Substitutions in a minibinder designed against a Desulfuromonadales metallopeptidase family protein

The target is a metallopeptidase family protein from Desulfuromonadales, or possibly one domain of it.

Target sequence: MVKRRSFEERIEEVVSGLPEEYAGRLDNLVFIVEERPDAEKLAALGFDAPEELLGYYDGIPLTERTHDQVSYGPDRIYLFRRAIEEESKVSGLPLQRVIRETMWHEIAHYFGFSEEEMDPIEAQWLGGE

Starting minibinder sequence: PFDKYLDYDDKKFLRVSKEEFERLMDEFLNAGGFVLISKDKENGITRLRANVKGKYYYIFYVQ

Computed backbone of the complex, before any changes:
């Protein structure tokens, strides 16, 4: 019996690896793993092939919410298993790193960070790697 | 391949109705829990893992 961490367990490790300040701010947020995105979602986002879309944040970022909006429902971060696994295989990067980079990018969108802020915030979360 | 997605060894996952799944998901989220859903649309299985204040919950439903 060879025990390896499952894809889902690796996702939990990524969330646990966030600094407590940020991990504690994840509220009403669901992570969803699917084998691949729907063809409709690919077309709507402008992707030609499912392996091009590794993850996707579906929600209203915290910085964009207004006081008078109600019933947003849970925000969703989608992770597409086959695309992530293929990227790890093709790039040679460890699976855990591809999962982490995918998740952190979408979590940063949830927090409302700009594209300019992505590299600095991810470096902070690594603790200088 | 199809039968392995219907493994009914419930030591890890409890089978619930879709209505119970959605209700429990909302309860886990309202309690501040971490919630992870795995969807296997080809086999009609949806699984949920939650960690709520150190307690782990595992549920699934089959369409």
């Amino acid at each position: 019996m060879v025990k390896r961490r499952s894809f889902e367990e690796r996702i939990e490790e990524v969330v646990s690896g966030l600094p407590e300040e940020y991990a504690g701010r994840l509220d009403n947020l669901v992570f969803i793993v699917e084998e691949r995105p729907d063809a409709e979602k690919l077309a709507a986002l402008g992707f030609d092939a499912p392996e091009e879309l590794l993850g996707y944040y579906d929600g209203i970022p915290l910085t964009e919410r207004t006081h008078d909006q109600v019933s947003y429902g849970p925000d969703r971060i989608y992770l597409f298993r086959r695309a992530i696994e293929e990227e790890s295989k093709v790039s040679g990067l460890p699976l855990q790193r591809v999962i982490r980079e995918t998740m952190w990018h979408e979590i940063a969108h949830y927090f409302g960070f700009s594209e300019e802020e992505m590299d600095p915030i991810e470096a902070q979360w690594l603790g200088g790697e | 391949p199809f039968d392995k997605y219907l493994d009914y060894d419930d030591k890890k996952f409890l089978r619930v109705s879709k209505e119970e799944f959605e209700r429990l998901m909302d309860e886990f989220l309202n309690a501040g829990g971490f919630v992870l859903i795995s969807k296997d649309k080809e086999n009609g299985i949806t699984r949920l893992r939650a960690n709520v204040k150190g307690k782990y919950y595992y549920i699934f439903y089959v369409q």

All structures and binding effects described here are computed, and experiments would be needed to confirm them.

The first step makes F34M in the starting design, and computed binding goes up. Binder Phe34, on the third strand, rests against Glu12 and Val15 of a target helix and Phe31 of a target strand, and methionine keeps the same partners. Elsewhere, binder Ser38 settles against target Glu8, while binder Lys41 loses its salt bridge to target Asp38. The flexible methionine may fit this largely nonpolar patch more easily than a rigid ring. This variant becomes the template, the best design so far and the basis for further substitutions.

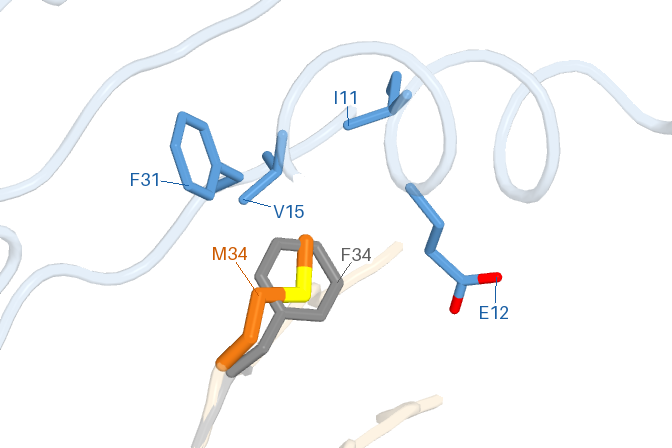
F34M beside target Ile11, Glu12, Val15 and Phe31, with the old side chain gray, the new one orange and target residues blue. Throughout, dashed lines are the polar contacts of just the one model drawn; a bond that most other predictions lack is treated as absent in the text.

The pair L29H/L36R is strongly disfavored by the calculation. In the template, Leu29 of the binder helix lies against target Asn28, Val30 and Pro74, and binder Leu36 against target Glu8, Ile11 and Phe31. The variant cannot be placed reliably on the target, so its contacts are unknown. Polar or charged groups at these normally hydrophobic positions are a plausible cause, although their effects cannot be separated.

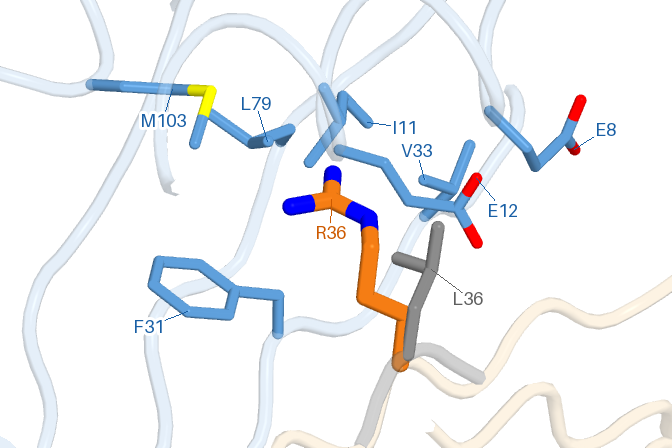
L36R, with the variant overlaid on the earlier pose, near target Glu8, Ile11, Glu12 and Phe31.

With I37L/R49F, computed binding goes down. Binder Leu37 preserves the backbone hydrogen bonds of Ile37 to target Phe31 and Val33, still touches Val30 and also reaches Ile32. On the binder's fourth strand, Phe49 stays against target Glu8 but cannot form the salt bridge that Arg49 makes with Glu12. The cost could come from a nonpolar ring beside acidic residues, or from leucine's weaker preference for a strand.

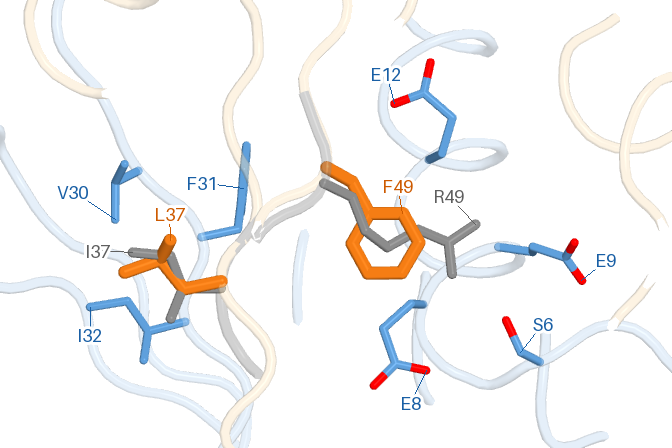
I37L/R49F with target Glu8, Glu12, Val30, Phe31 and Ile32.

The next step, L29N/S38L, is predicted to be very harmful. Binder Asn29 retains target Asn28 but leaves Val30 and Pro74, and binder Leu38 touches target Glu8 without the hydrogen bond that serine supplies. New contacts, including binder Met25 on target Pro74 and a hydrogen bond from binder Asn51 to target Glu12, evidently do not compensate. Both substitutions remove an interaction suited to its surroundings, one nonpolar and one polar, and either could be responsible.

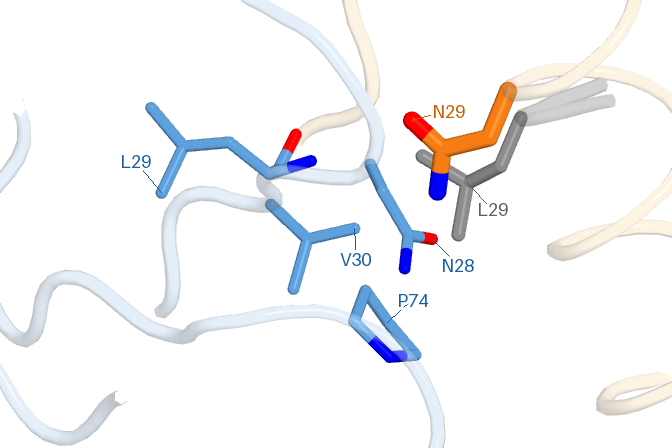
L29N with target Asn28, Leu29, Val30 and Pro74.

Y56R leaves computed binding essentially unchanged. Tyr56, on the binder's fifth strand, has no persistent contact with the target, and arginine only grazes target Glu12. An opposite charge at this margin seems to add little, and the template is retained.

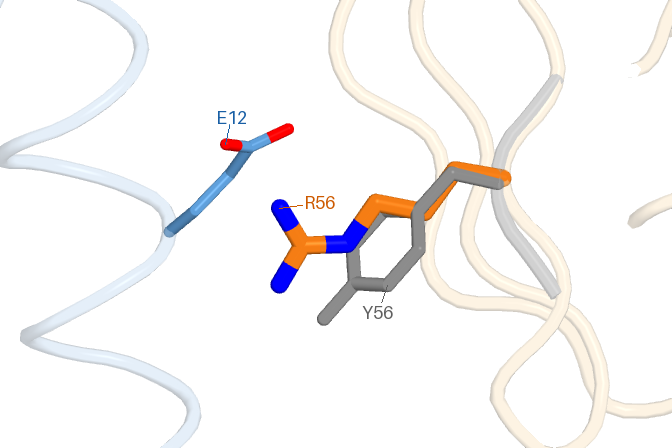
Y56R with target Glu12.

The calculation disfavors L29A/M34A. Binder Ala29 still meets target Asn28 and Pro74 but no longer reaches Val30, while binder Ala34 withdraws from target Glu12, Val15 and Phe31 altogether. Binder Ile37 gains a contact with target Ile32. The overall loss probably reflects reduced nonpolar coverage, with each position's share unknown.

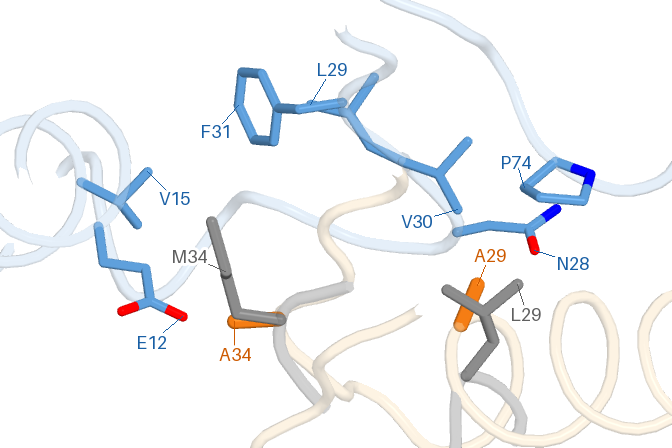
L29A/M34A with target Glu12, Val15, Asn28, Val30, Phe31 and Pro74.

L36V is predicted to be harmless. The shorter binder side chain keeps target Glu8 and Ile11 and gives up Phe31. Around it, binder Met34 reaches target Ile11 and binder Asn51 and Tyr56 form hydrogen bonds to target Glu12, while binder Ser38 and Arg49 fit less closely against target Glu8. These adjustments may offset one another. With no clear gain, the template keeps Leu36.

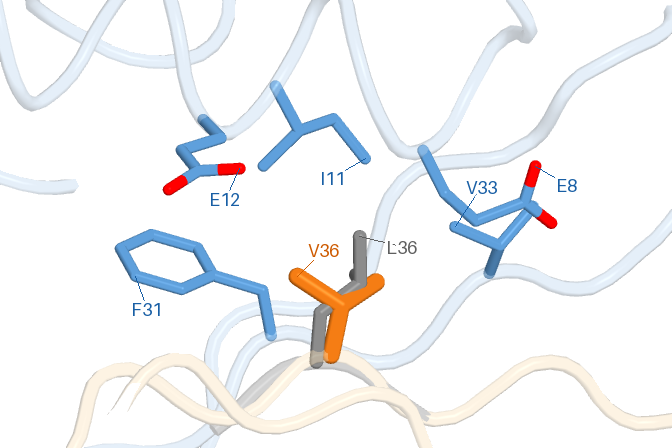
L36V with target Glu8, Ile11, Glu12, Phe31 and Val33.

Computed binding falls with L29W/V35A. Binder Trp29 trades target Asn28 for Gly73 while keeping Val30 and Pro74. Binder Ala35 keeps the Val30 contact and the backbone hydrogen bond to target Phe31, and adds backbone bonding to target Leu29. Binder Tyr8 and Asp9 gain hydrogen bonds to target Glu8 and Ser6, respectively, but binder Met34 loses target Glu12 and Phe31. The changed side-chain sizes appear to shift the binder at the expense of packing around Met34.

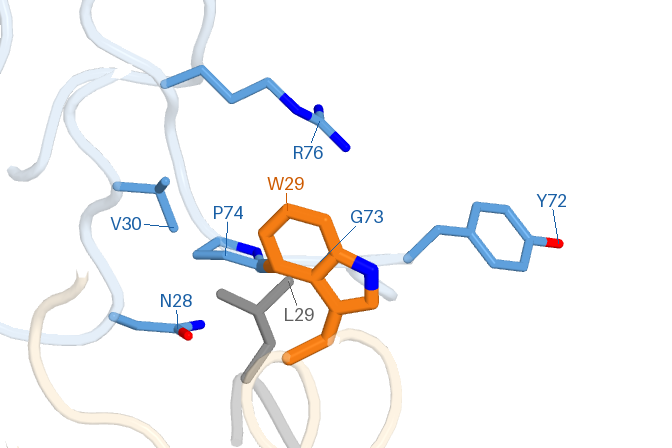
L29W, with the old binder overlaid on the new pose, near target Asn28, Val30, Gly73 and Pro74.

The charge reversal R49E is neutral in the calculation. Binder Arg49 lies against target Glu8 and forms a salt bridge with Glu12, whereas glutamate places a negative charge near both. The expected penalty does not appear, perhaps because water screens these charges. This suggests that the salt bridge contributes little and is unlikely to account for the I37L/R49F result. The template is unchanged.

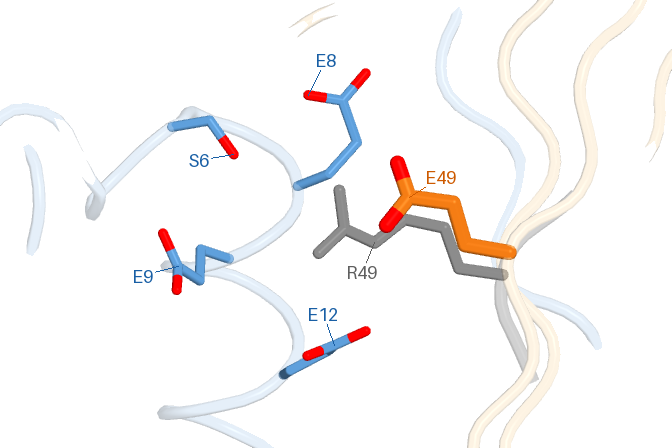
R49E with target Ser6, Glu8, Glu9 and Glu12.

M34V has no appreciable effect on computed binding. Binder Val34 holds on to target Phe31 but falls short of Glu12 and Val15. A compact hydrophobic residue that suits a strand thus seems adequate here, and the Phe31 contact, which alanine lacks, may be the more important one. Methionine stays in the template.

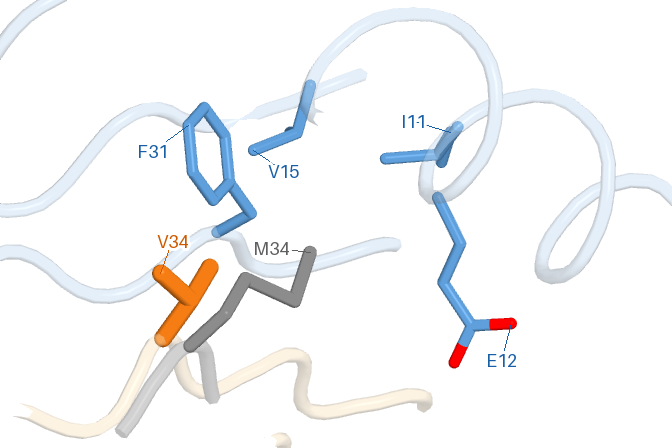
M34V with target Ile11, Glu12, Val15 and Phe31.

For L29E/L36V, computed binding drops sharply. Binder Val36 again touches target Glu8 and Ile11, and because L36V alone is tolerated on this template, the loss points to L29E. Binder Glu29 forms hydrogen bonds to the backbone of target Asn28 and Leu29 and stays against Asn28 and Pro74, but loses Val30. Those bonds probably fail to repay the cost of stripping water from a carboxylate at a partly nonpolar site.

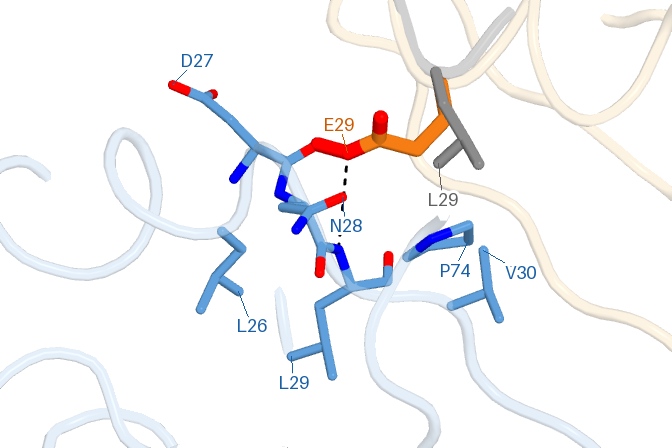
L29E with target Asn28, Leu29, Val30 and Pro74.

I37Y is heavily disfavored. Binder Tyr37 keeps the backbone hydrogen bonds to target Phe31 and Val33, but its side chain rests on Ile32 instead of Val30. At one end of the paired strands, binder Gly33 and Val35 gain backbone bonds to target Asn28 and Leu29. At the other, binder Lys39 loses its backbone bond to target Val33 and its packing against Glu34. Binder Met34 also leaves target Glu12. The bulky ring seems to disturb how the strands lie together.

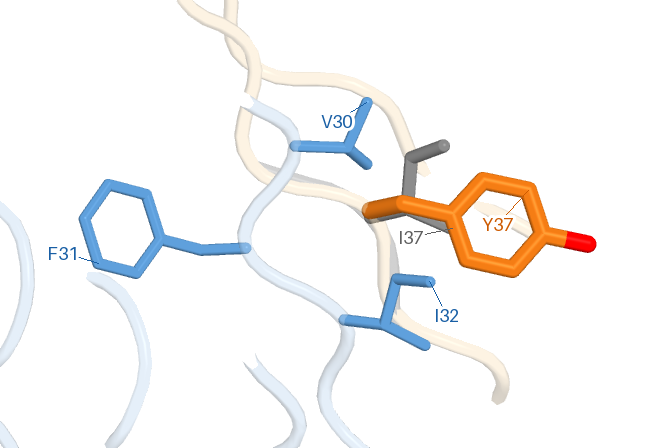
I37Y with target Val30, Phe31 and Ile32.

The substitution Y57L is predicted to be highly harmful. Neither tyrosine nor leucine at this position on the binder's fifth strand makes lasting contact with the target, although binder Met34 moves from target Glu12 toward Leu26. The contacts do not explain so large a loss, and an indirect effect on the binder's own structure is possible.

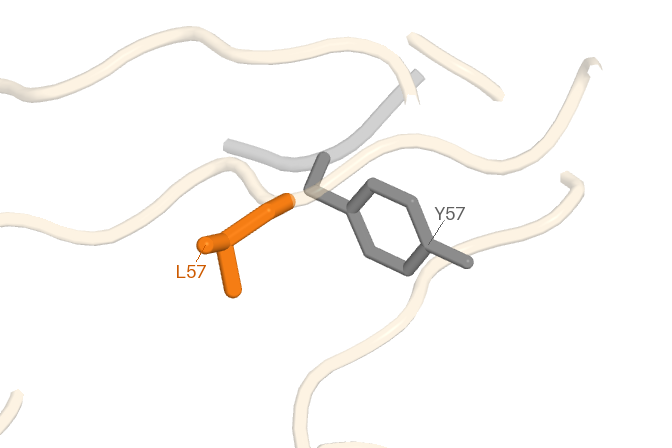
Y57L, with no target residue close enough to be drawn.

The combination K39V/R49D is predicted to be helpful. Binder Val39 keeps the backbone hydrogen bond to target Val33 and the packing against Glu34, while giving up lysine's salt bridge to Glu34 and its contact with Ile32. Binder Asp49 only brushes target Glu8 and lacks the salt bridge to Glu12. In a binder loop, Asp9 gains a hydrogen bond and close contact with target Ser6, despite approaching the similarly charged Glu9. Valine's preference for strands might steady the pairing, but neither substitution is tested alone. Both are carried into the new template.

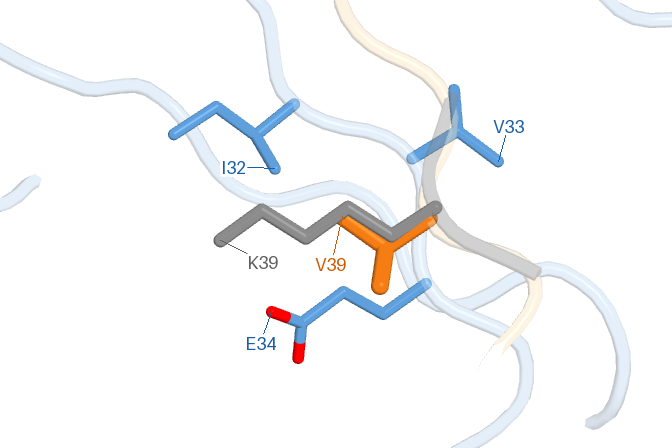
K39V with target Ile32, Val33 and Glu34.

On this template, V35Q/S38I lowers computed binding substantially. Binder Gln35 retains valine's contact with target Val30 and its backbone bond to Phe31. Binder Ile38 lies against target Glu8 and Val33 but cannot reproduce serine's hydrogen bond to Glu8. Binder Asp9 also leaves target Ser6, and binder Asp40 nears the similarly charged target Glu35. The parallel with L29N/S38L suggests that the serine matters, although a polar residue against Val30 could also contribute.

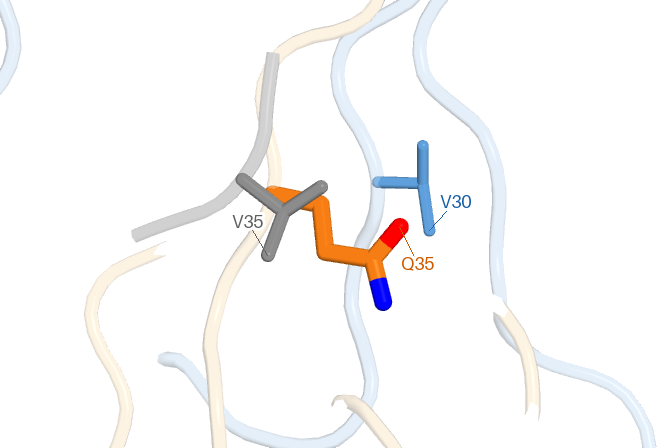
V35Q with target Val30.

Y57I makes little difference to computed binding and is not adopted. Like tyrosine, isoleucine at binder position 57 stays clear of the target, so an aromatic ring is evidently not essential. Its branched shape may suit the strand better than leucine's, but the two are tested on different templates, which limits the comparison.

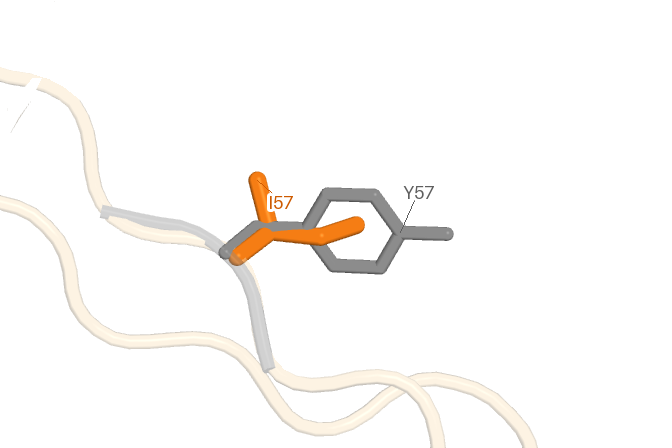
Y57I, with no target residue near enough to be shown.

D10S/L29F brings a large fall in computed binding. In the binder loop, Ser10 loses the salt bridge and close contact that Asp10 makes with target Lys3, and neighboring Asp9 detaches from target Ser6. Binder Phe29 adds target Asp27 and Val30 to the Asn28 and Pro74 that leucine touches in this template. A wider footprint therefore does not ensure a gain, and either the released loop or the bulkier ring may be at fault.

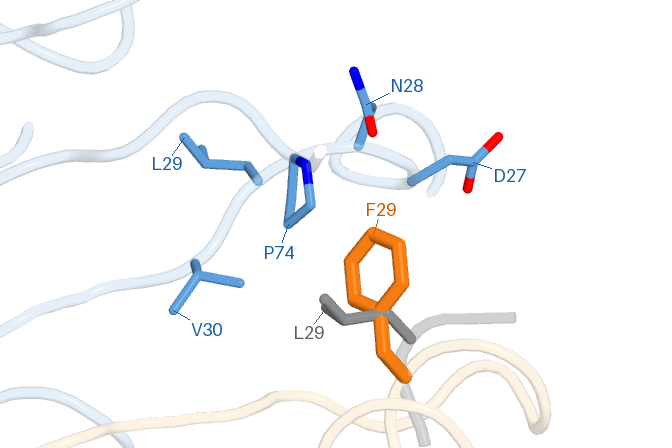
L29F with target Asp27, Asn28, Val30 and Pro74.

Y8L/K41Y is predicted to be harmful. On the binder's first strand, Leu8 loses tyrosine's contact with target Glu8, and binder Asp9 again separates from target Ser6. Binder Lys41, in a loop, only skims target Asp38, whereas Tyr41 rests against target Glu34 and forms a hydrogen bond with it. The losses near the binder's N terminus may outweigh this addition, though the substitutions are not separated.

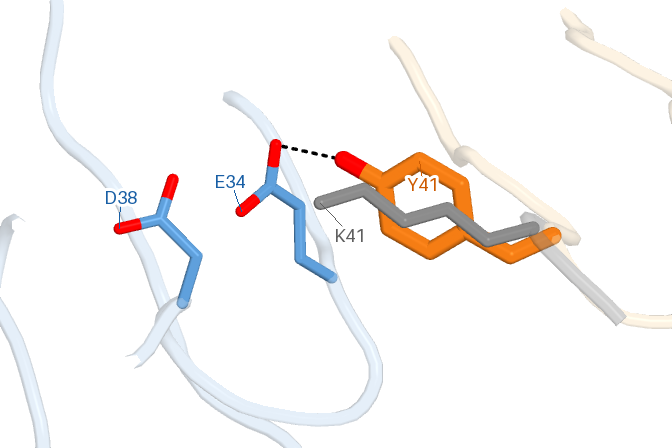
K41Y with target Glu34 and Asp38.

The best design overall carries F34M/K39V/R49D. Its computed binding is far better than that of the starting design, and its interface is modelled with confidence.

Final minibinder sequence: PFDKYLDYDDKKFLRVSKEEFERLMDEFLNAGGMVLISVDKENGITRLDANVKGKYYYIFYVQ

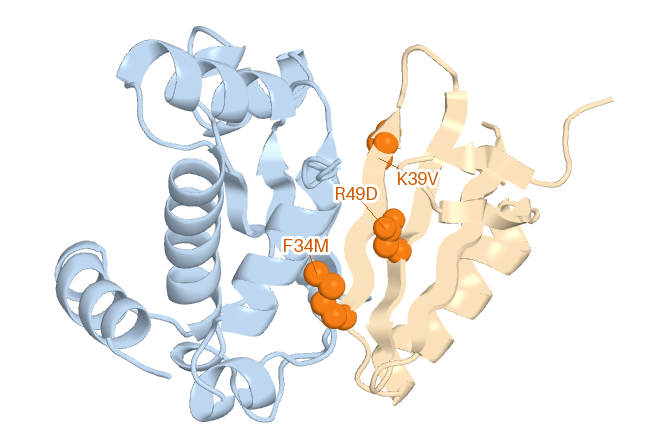
The final complex, with the target pale blue, the binder pale orange and the side chains that differ from the start as orange spheres.

For this target, the predictions favor a binder strand that pairs through the backbone of positions 35, 37 and 39 with target Phe31 and Val33. Valine at 35 and isoleucine at 37 cover target Val30, and valine at 39 is favored together with aspartate at 49. On the strand's other face, aliphatic residues suit the patch around target Ile11, Val15 and Phe31: methionine or valine at binder position 34, and leucine or valine at 36. Binder Ser38 supplies a hydrogen bond to target Glu8.

Beside this strand, the predictions favor leucine at binder position 29, against target Asn28 and Pro74. Every replacement there belongs to a disfavored variant, although always with a second substitution. Binder Tyr8, Asp9 and Asp10, which meet target Glu8, Ser6 and Lys3, respectively, also appear worth keeping.

The calculations argue against tyrosine at binder position 37, leucine at 57 and a negative charge at 29, and less directly against arginine at 36 or large hydrophobic residues at 38. Positive charge at 49 or 56 brings no clear predicted benefit despite the acidic target helix nearby. Overall, they favor undisturbed strand pairing and well-fitting nonpolar side chains over additional charges or bulk.